Scientist: The target is a pyridoxamine 5'-phosphate oxidase family protein from Actinomadura, possibly just one domain. Where does our 64-residue minibinder sit on it?

Target: MNTDGDGLGVLGHAECLALLRAAPDGRTGRIVFTDHALPAVEPVAFAVDGDGVIVRTVPGSRLERALLGAVVAFQVDEYDAASDDGWTVTLVGLGGAVPGRPGVRVPGEHVTGRRFAPVAGRPREEAS

Starting binder: MTAKTRSLIRQKTEKQRYLASLQRLVASGKASPTEVWLAETLMMIIRHELRILERDIREARAAS

Here is the predicted structure of the unmutated complex.
């Protein structure tokens, strides 16, 4: 049983990728990265590429340089107003160049996801 | 031990200390949900970085 934490809504690898692929084109995600001194979070446009994503960057930009060769986390989430819940998917991997086009690829070698209730302060019912 | 290997081990030690501090922040129960989210995301990054550093240290030792 790999349901540590609240256990509710932990998503398997295949389900995470399915949610990611079903997301509408033009969605933005968040890229999380560290350098030796500071964590950073930046909104980014992305496209799904196989089992990973390509994060759009301006060629030669500070963001692109910071992601290339660094371990980063890419996250996307969605809130469903009808059910008042949502999901989040996170990919962690080493940012790499994309041959022949701009962007930084984050491979989906480590993928996690979960569904969540949107209400702040909800009790965690299954701590084990 | 080479200067390269010493530098890699220093980086590993610094990452391990940072990981431990994030774990303490989350375990404290005092962090806001946003702070917990960021700390947990950073811990995932650091664990992956440590995996890479451990490989690089092995390779540096084997090459010397």
């Amino acid at each position: 049983m790999n349901t540590d934490g609240d256990g509710l809504g932990v998503l398997g690898h295949a389900e995470c990728l399915a949610l990611l692929r079903a997301a509408p084109d033009g969605r933005t995600g968040r890229i999380v990265f560290t350098d030796h001194a500071l964590p950073a979070v930046e909104p980014v446009a992305f496209a799904v590429d196989g089992d990973g994503v390509i994060v759009r960057t301006v060629p030669g930009s500070r963001l692109e340089r910071a992601l290339l060769g660094a371990v980063v986390a890419f996250q996307v989430d969605e809130y469903d107003a009808a059910s008042d819940d949502g999901w989040t998917v996170t990919l962690v991997g080493l940012g790499g160049a994309v041959p022949g086009r701009p962007g930084v690829r984050v491979p989906g070698e480590h993928v996690t996801g979960r569904r969540f209730a949107p209400v702040a302060g909800r009790p965690r019912e299954e701590a084990s | 031990m080479t200067a390269k290997t010493r530098s890699l081990i220093r980086q590993k030690t610094e990452k391990q200390r940072y990981l431990a501090s994030l774990q303490r922040l989350v375990a404290s129960g005092k962090a806001s949900p946003t702070e917990v989210w960021l700390a947990e995301t950073l811990m995932m990054i650091i664990r992956h970085e440590l995996r890479i550093l451990e490989r690089d240290i092995r390779e540096a030792r084997a090459a010397s």

Colleague: On strands rich in valine, including the target's Val32, Val41, Val71 and Val92. The binder meets them with helix 2, through Trp37, Thr41, Leu42, Met44, Ile45, His48 and Glu49. Every structure here, and every verdict on binding, is computed rather than measured. Each mutant is compared with the template, the best binder so far.

Scientist: True or false: p.Leu38Tyr, p.His48Asn and p.Ile52Val together would favor binding.

Colleague: False; predicted binding is far worse, with no reliable pose. In the template, His48 rests against the target's Val71 and Val92, while Leu38 and Ile52 only graze the surface. Small, polar asparagine may cover those valines poorly, but the mutations can't be separated.

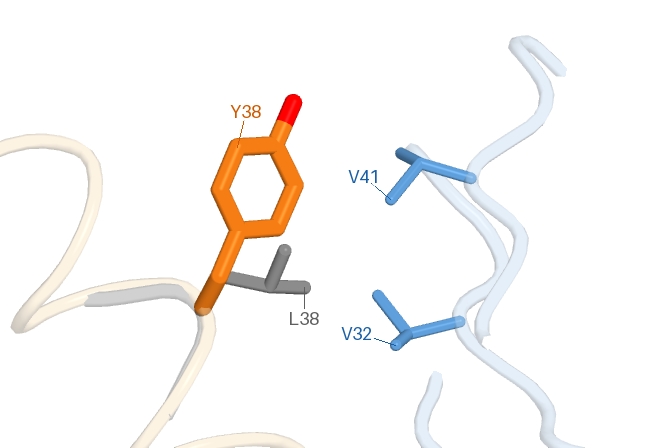
p.Leu38Tyr overlaid on the earlier pose near target Val32 and Val41, with the old side chain gray, the new orange and target residues blue. Only one of the repeated predictions is pictured each time, with dashes for its possible hydrogen bonds; the text follows the consensus of the predictions, so the two can differ.

Scientist: Is p.Gln11Val with p.Glu49Arg an upgrade?

Colleague: No, a large predicted downgrade, with no dependable placement. Gln11, in helix 1, has no lasting target contact, whereas Glu49 lies against the target's Val71. That makes the longer, oppositely charged arginine the likelier cause.

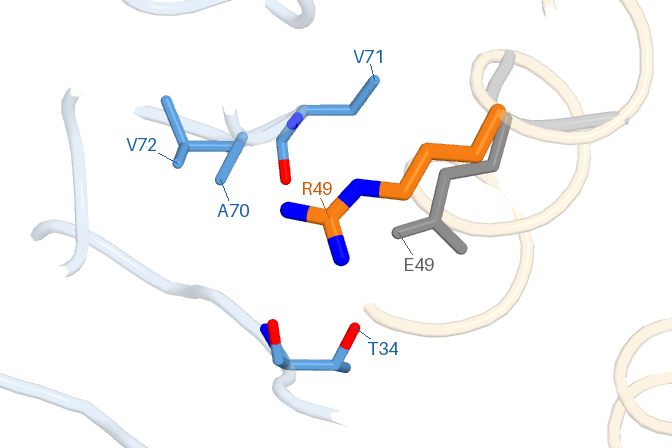
p.Glu49Arg overlaid on the earlier pose near target Thr34, Ala70, Val71 and Val72.

Scientist: Is p.Tyr18Phe with p.Leu38Val bad news for binding?

Colleague: Yes, very bad in the prediction, and the pose is uncertain. Tyr18 only brushes the target's Pro39, and Leu38 its Val32 and Val41. Such light contacts don't explain the loss, though valine's weaker helix preference might contribute.

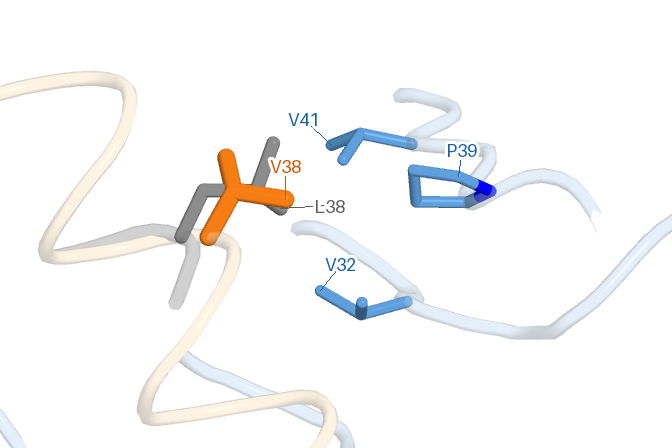
p.Leu38Val beside target Val32, Pro39 and Val41.

Scientist: True or false: p.Ala20Lys with p.His48Val would favor binding.

Colleague: True; predicted binding improves, and this becomes the template. Val48 keeps histidine's contacts with the target's Val71 and Val92 and adds its His110. A compact nonpolar group plausibly suits those valines better. Position 20, in helix 1, makes no steady contact either way, though it could contribute indirectly.

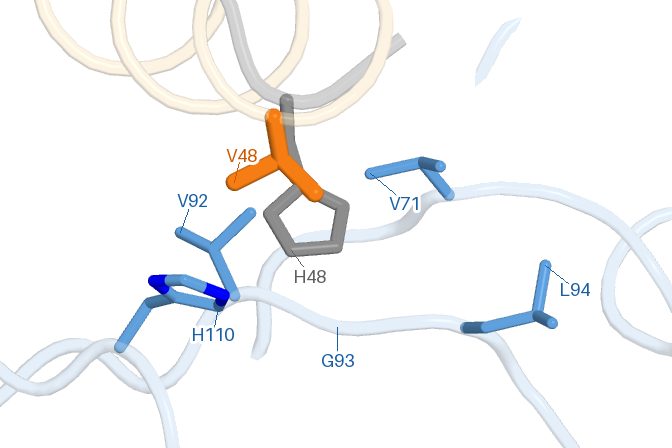
p.His48Val among target Val71, Val92, Gly93, Leu94 and His110.

Scientist: Are p.Glu40Ser, p.Ile45Lys and p.Arg51His together an upgrade?

Colleague: No, a steep computed downgrade, leaving no trustworthy pose. Ile45 nestles among the target's Val32, Val71, Val72 and Ala73, where burying lysine's charge should be costly. Arg51's hydrogen bond to the target's His110 is also at stake, as is Glu40's faint contact with its Arg114.

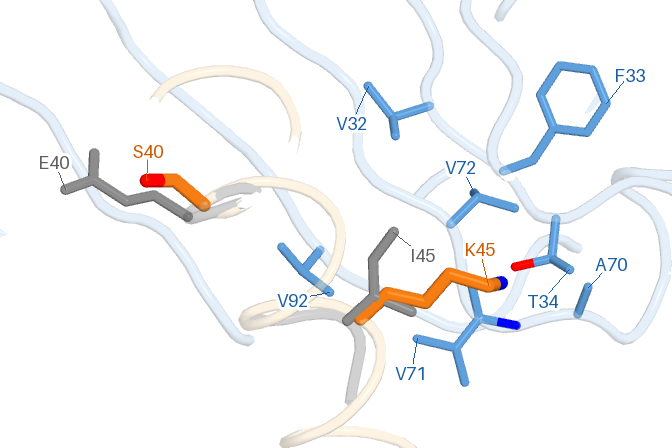
p.Ile45Lys and p.Glu40Ser overlaid on the earlier pose near target Val32, Val71, Val72 and Val92.

Scientist: Is p.Ile45Met with p.Glu49Gln bad news?

Colleague: Yes, predicted binding is worse. Met45 keeps isoleucine's partners and also reaches the target's Phe33 and Val92, while Gln49 still meets its Val71. Wider contact needn't mean better fit: methionine's flexibility may cost something, or losing glutamate's charge may.

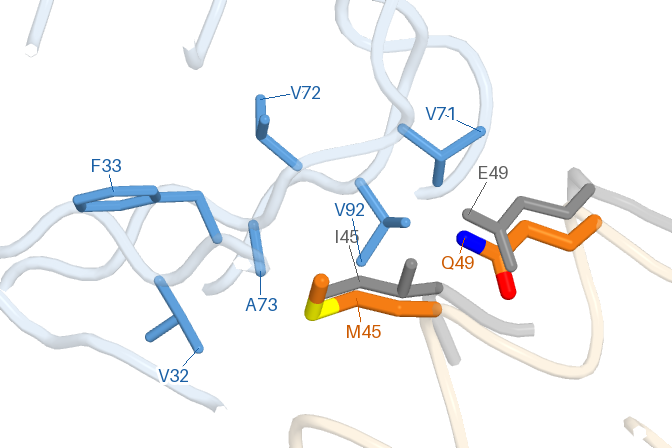
p.Ile45Met and p.Glu49Gln near target Val32, Phe33, Val71, Ala73 and Val92.

Scientist: True or false: p.Glu14Gln with p.Glu49Val would favor binding.

Colleague: False; it is expected to disfavor binding. Position 14, in helix 1, stays off the interface. Val49 touches the target's Val71 as glutamate does, but the binder's Met44 loses contact with the target's Thr112. A greasier side chain at 49 gains no new partner.

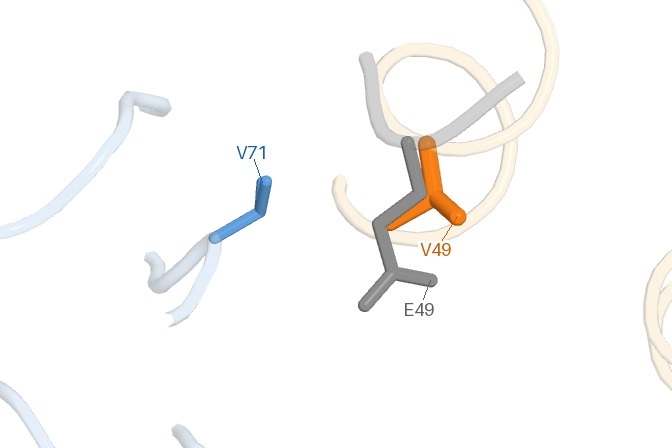
p.Glu49Val beside target Val71.

Scientist: Is p.Tyr18Gln with p.Ile45Gln an upgrade?

Colleague: No, a large modelled downgrade, with no settled pose. Tyr18 has no steady contact in this template, so I suspect position 45, where a polar amide replaces isoleucine amid the target's valines.

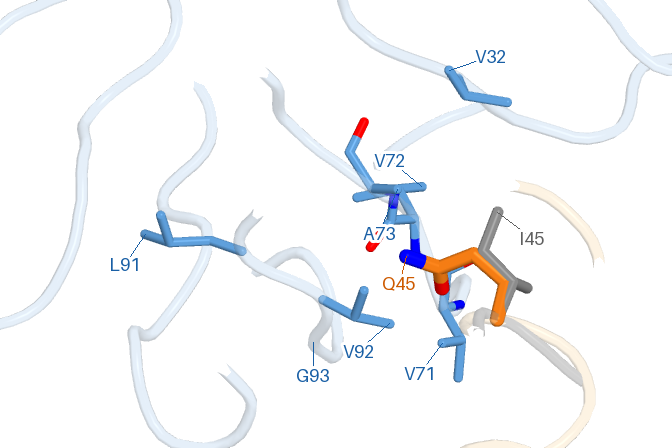
p.Ile45Gln overlaid on the earlier pose near target Val32, Val71, Ala73 and Val92.

Scientist: Are p.Glu14Gln, p.Thr34Glu and p.Thr41Ile together bad news?

Colleague: No, they're predicted good news, and all three enter the template. Of these, only position 41 steadily touches the target, at Val32, both before and after. Trading a hydroxyl for more hydrocarbon plausibly suits that valine, although the credit can't be isolated. The gain comes despite Trp37 losing the target's Val32 and Met44 losing its Thr112.

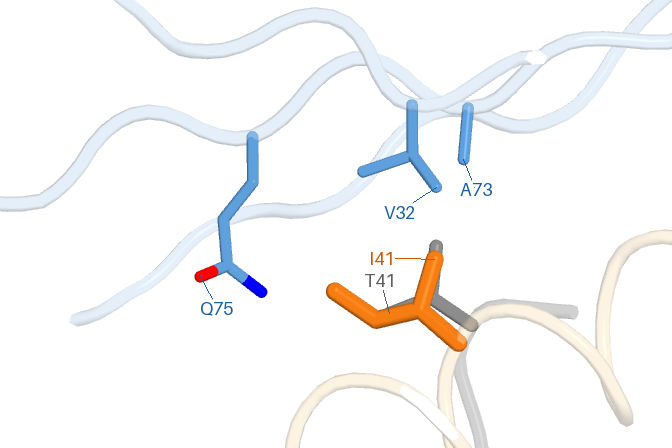
p.Thr41Ile near target Val32, Ala73 and Gln75.

Scientist: True or false: p.Tyr18Gln, p.Ile45Gln and p.Glu49Val together would favor binding.

Colleague: False; computed binding is much worse, with no credible pose. Ile45 and Glu49, a helical turn apart, both lean on the target's Val71. Adding hydrocarbon at 49 apparently can't offset polarity at 45.

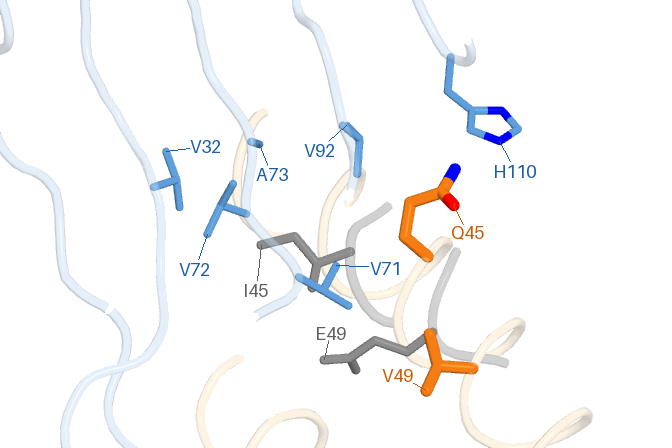
p.Ile45Gln and p.Glu49Val near target Val32, Val71, Ala73 and Val92.

Scientist: Are p.Tyr18Gln, p.Leu42Ile and p.Glu49Val together an upgrade?

Colleague: No, a large predicted downgrade. Ile42 still meets the target's Pro39, Val49 still meets its Val71, and position 18 stays clear, so the contacts don't explain it. Both helix 2 replacements branch close to the backbone, which may strain the helix.

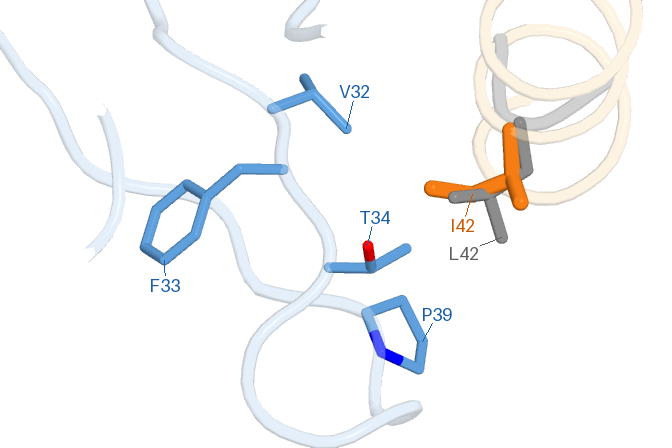
p.Leu42Ile near target Val32, Phe33, Thr34 and Pro39.

Scientist: Are p.Tyr18Gln, p.Leu25Ala and p.Leu50Ala together bad news?

Colleague: No, neither good nor bad: predicted binding is about the same, and the template stays. None of these positions holds a target contact before or after. Since Gln18 is tolerated here, its companion mutations probably account for the earlier losses.

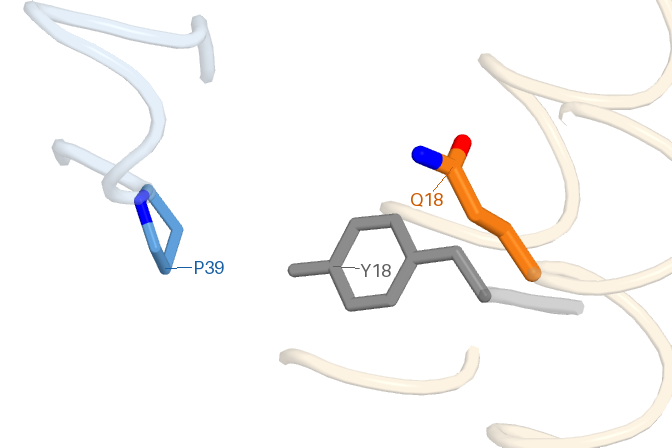
p.Tyr18Gln with target Pro39.

Scientist: True or false: p.Thr5Ile with p.Met44Pro would favor binding.

Colleague: False; it is predicted to disfavor binding strongly. Position 5 is away from the interface. Met44 spans the target's Thr90 and Val92, whereas proline keeps only Val92. Ile41 picks up the target's Ala73 and Thr90, seemingly too little compensation. Proline also lacks the backbone hydrogen a helix needs, so it may distort helix 2.

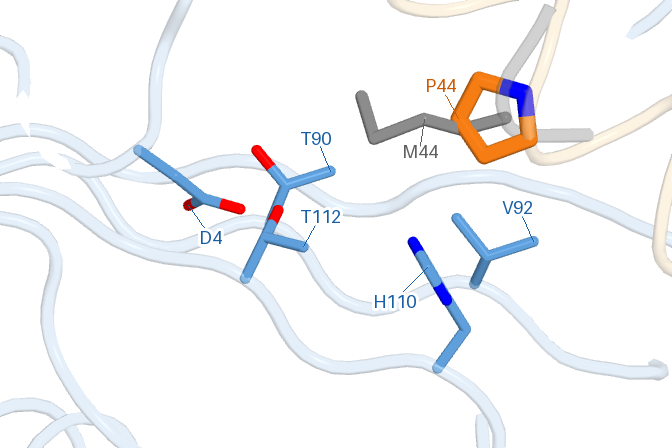
p.Met44Pro near target Thr90, Val92, His110 and Thr112.

Scientist: On the present template, is p.Tyr18Gln with p.Ile45Gln an upgrade?

Colleague: No, again a large predicted downgrade, though this time with a pose. Gln18 makes no steady contact. Gln45 hydrogen-bonds to the backbone of the target's Val71, keeps Val71, Val72 and Ala73, and reaches Val92, but gives up Val32. Met44 regains the target's Thr112, while Trp37 loses its Val41. The hydrogen bond seems a poor trade for isoleucine's nonpolar fit.

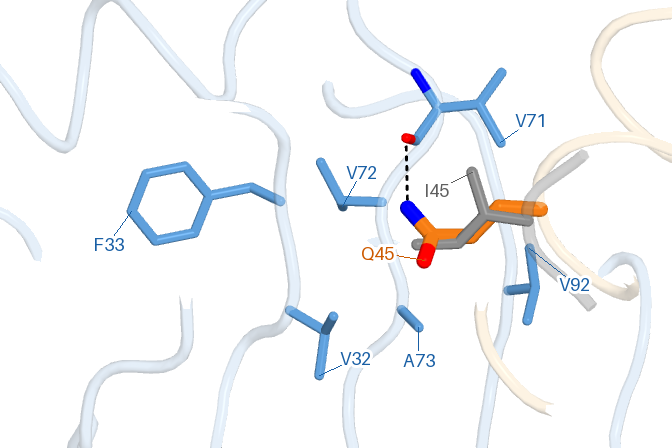
p.Ile45Gln among target Val32, Phe33, Val71, Val72, Ala73 and Val92.

Scientist: Are p.Lys15His, p.Glu34Thr and p.Met44Pro together bad news?

Colleague: Yes, very bad by prediction, with no convincing pose. Neither Lys15 nor Glu34 holds onto the target. Proline is again the chief suspect, removing methionine's reach across the target's Thr90 and Val92 and interrupting the helix.

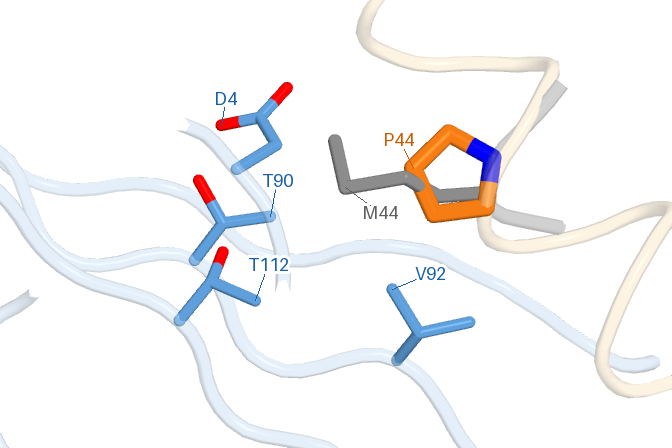
p.Met44Pro overlaid on the earlier pose near target Thr90, Val92 and Thr112.

Scientist: True or false: p.Met44Gln, p.Ile45Thr and p.Val48Ala together would favor binding.

Colleague: False; expected binding falls sharply, and no reliable pose emerges. These residues jointly cover the target's Val32, Val71, Val92 and their neighbors. Making two polar and shrinking the third probably strips away much of the hydrophobic contact.

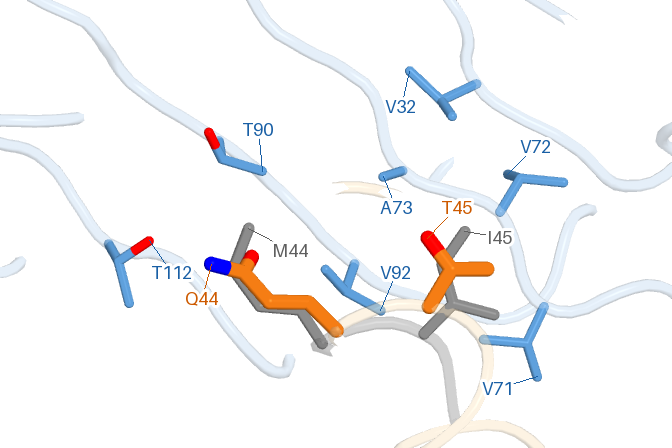
p.Ile45Thr and p.Met44Gln near target Val32, Val71, Thr90 and Val92.

Scientist: Which design is best overall?

Colleague: The one carrying p.Glu14Gln, p.Ala20Lys, p.Thr34Glu, p.Thr41Ile and p.His48Val. Its predicted binding is far better than the starting binder's, and its interface is modelled with confidence.

Final binder: MTAKTRSLIRQKTQKQRYLKSLQRLVASGKASPEEVWLAEILMMIIRVELRILERDIREARAAS

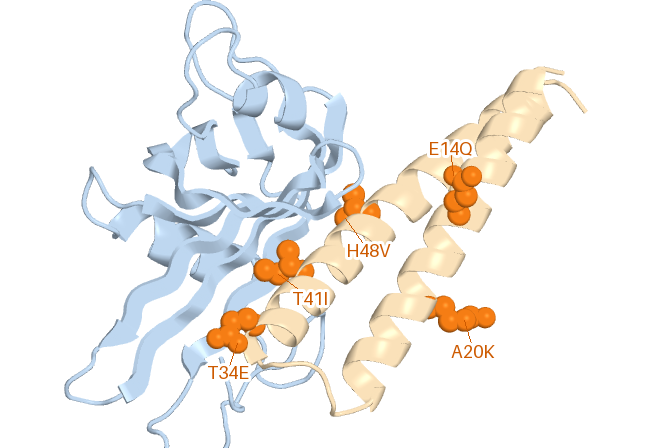
The final complex, with the target pale blue, the binder pale orange and side chains that differ from the start as orange spheres.

Scientist: So what does this target want from a binder?

Colleague: The predictions favor an unbroken helix laying nonpolar side chains across the target's strands. Ile45 sits centrally, against the target's Val32, Val71, Val72 and Ala73. Around it, they favor isoleucine at 41 against Val32, methionine at 44 across Thr90 and Val92, compact valine at 48 against Val71, Val92 and His110, and leucines at 38 and 42 against Pro39.

At the edges, the binder's Trp37, never varied, lies against the target's Arg30, Val41 and Gln75, hydrogen-bonding to the last. Its Arg51 hydrogen-bonds to the target's His110, and its Glu49 is best kept beside the target's Val71.

Most mutations come in groups, so single effects remain inferences. Still, the predictions argue against proline at 44, against polar, charged or more flexible side chains at 45, and against assuming that an extra contact or hydrogen bond is a gain.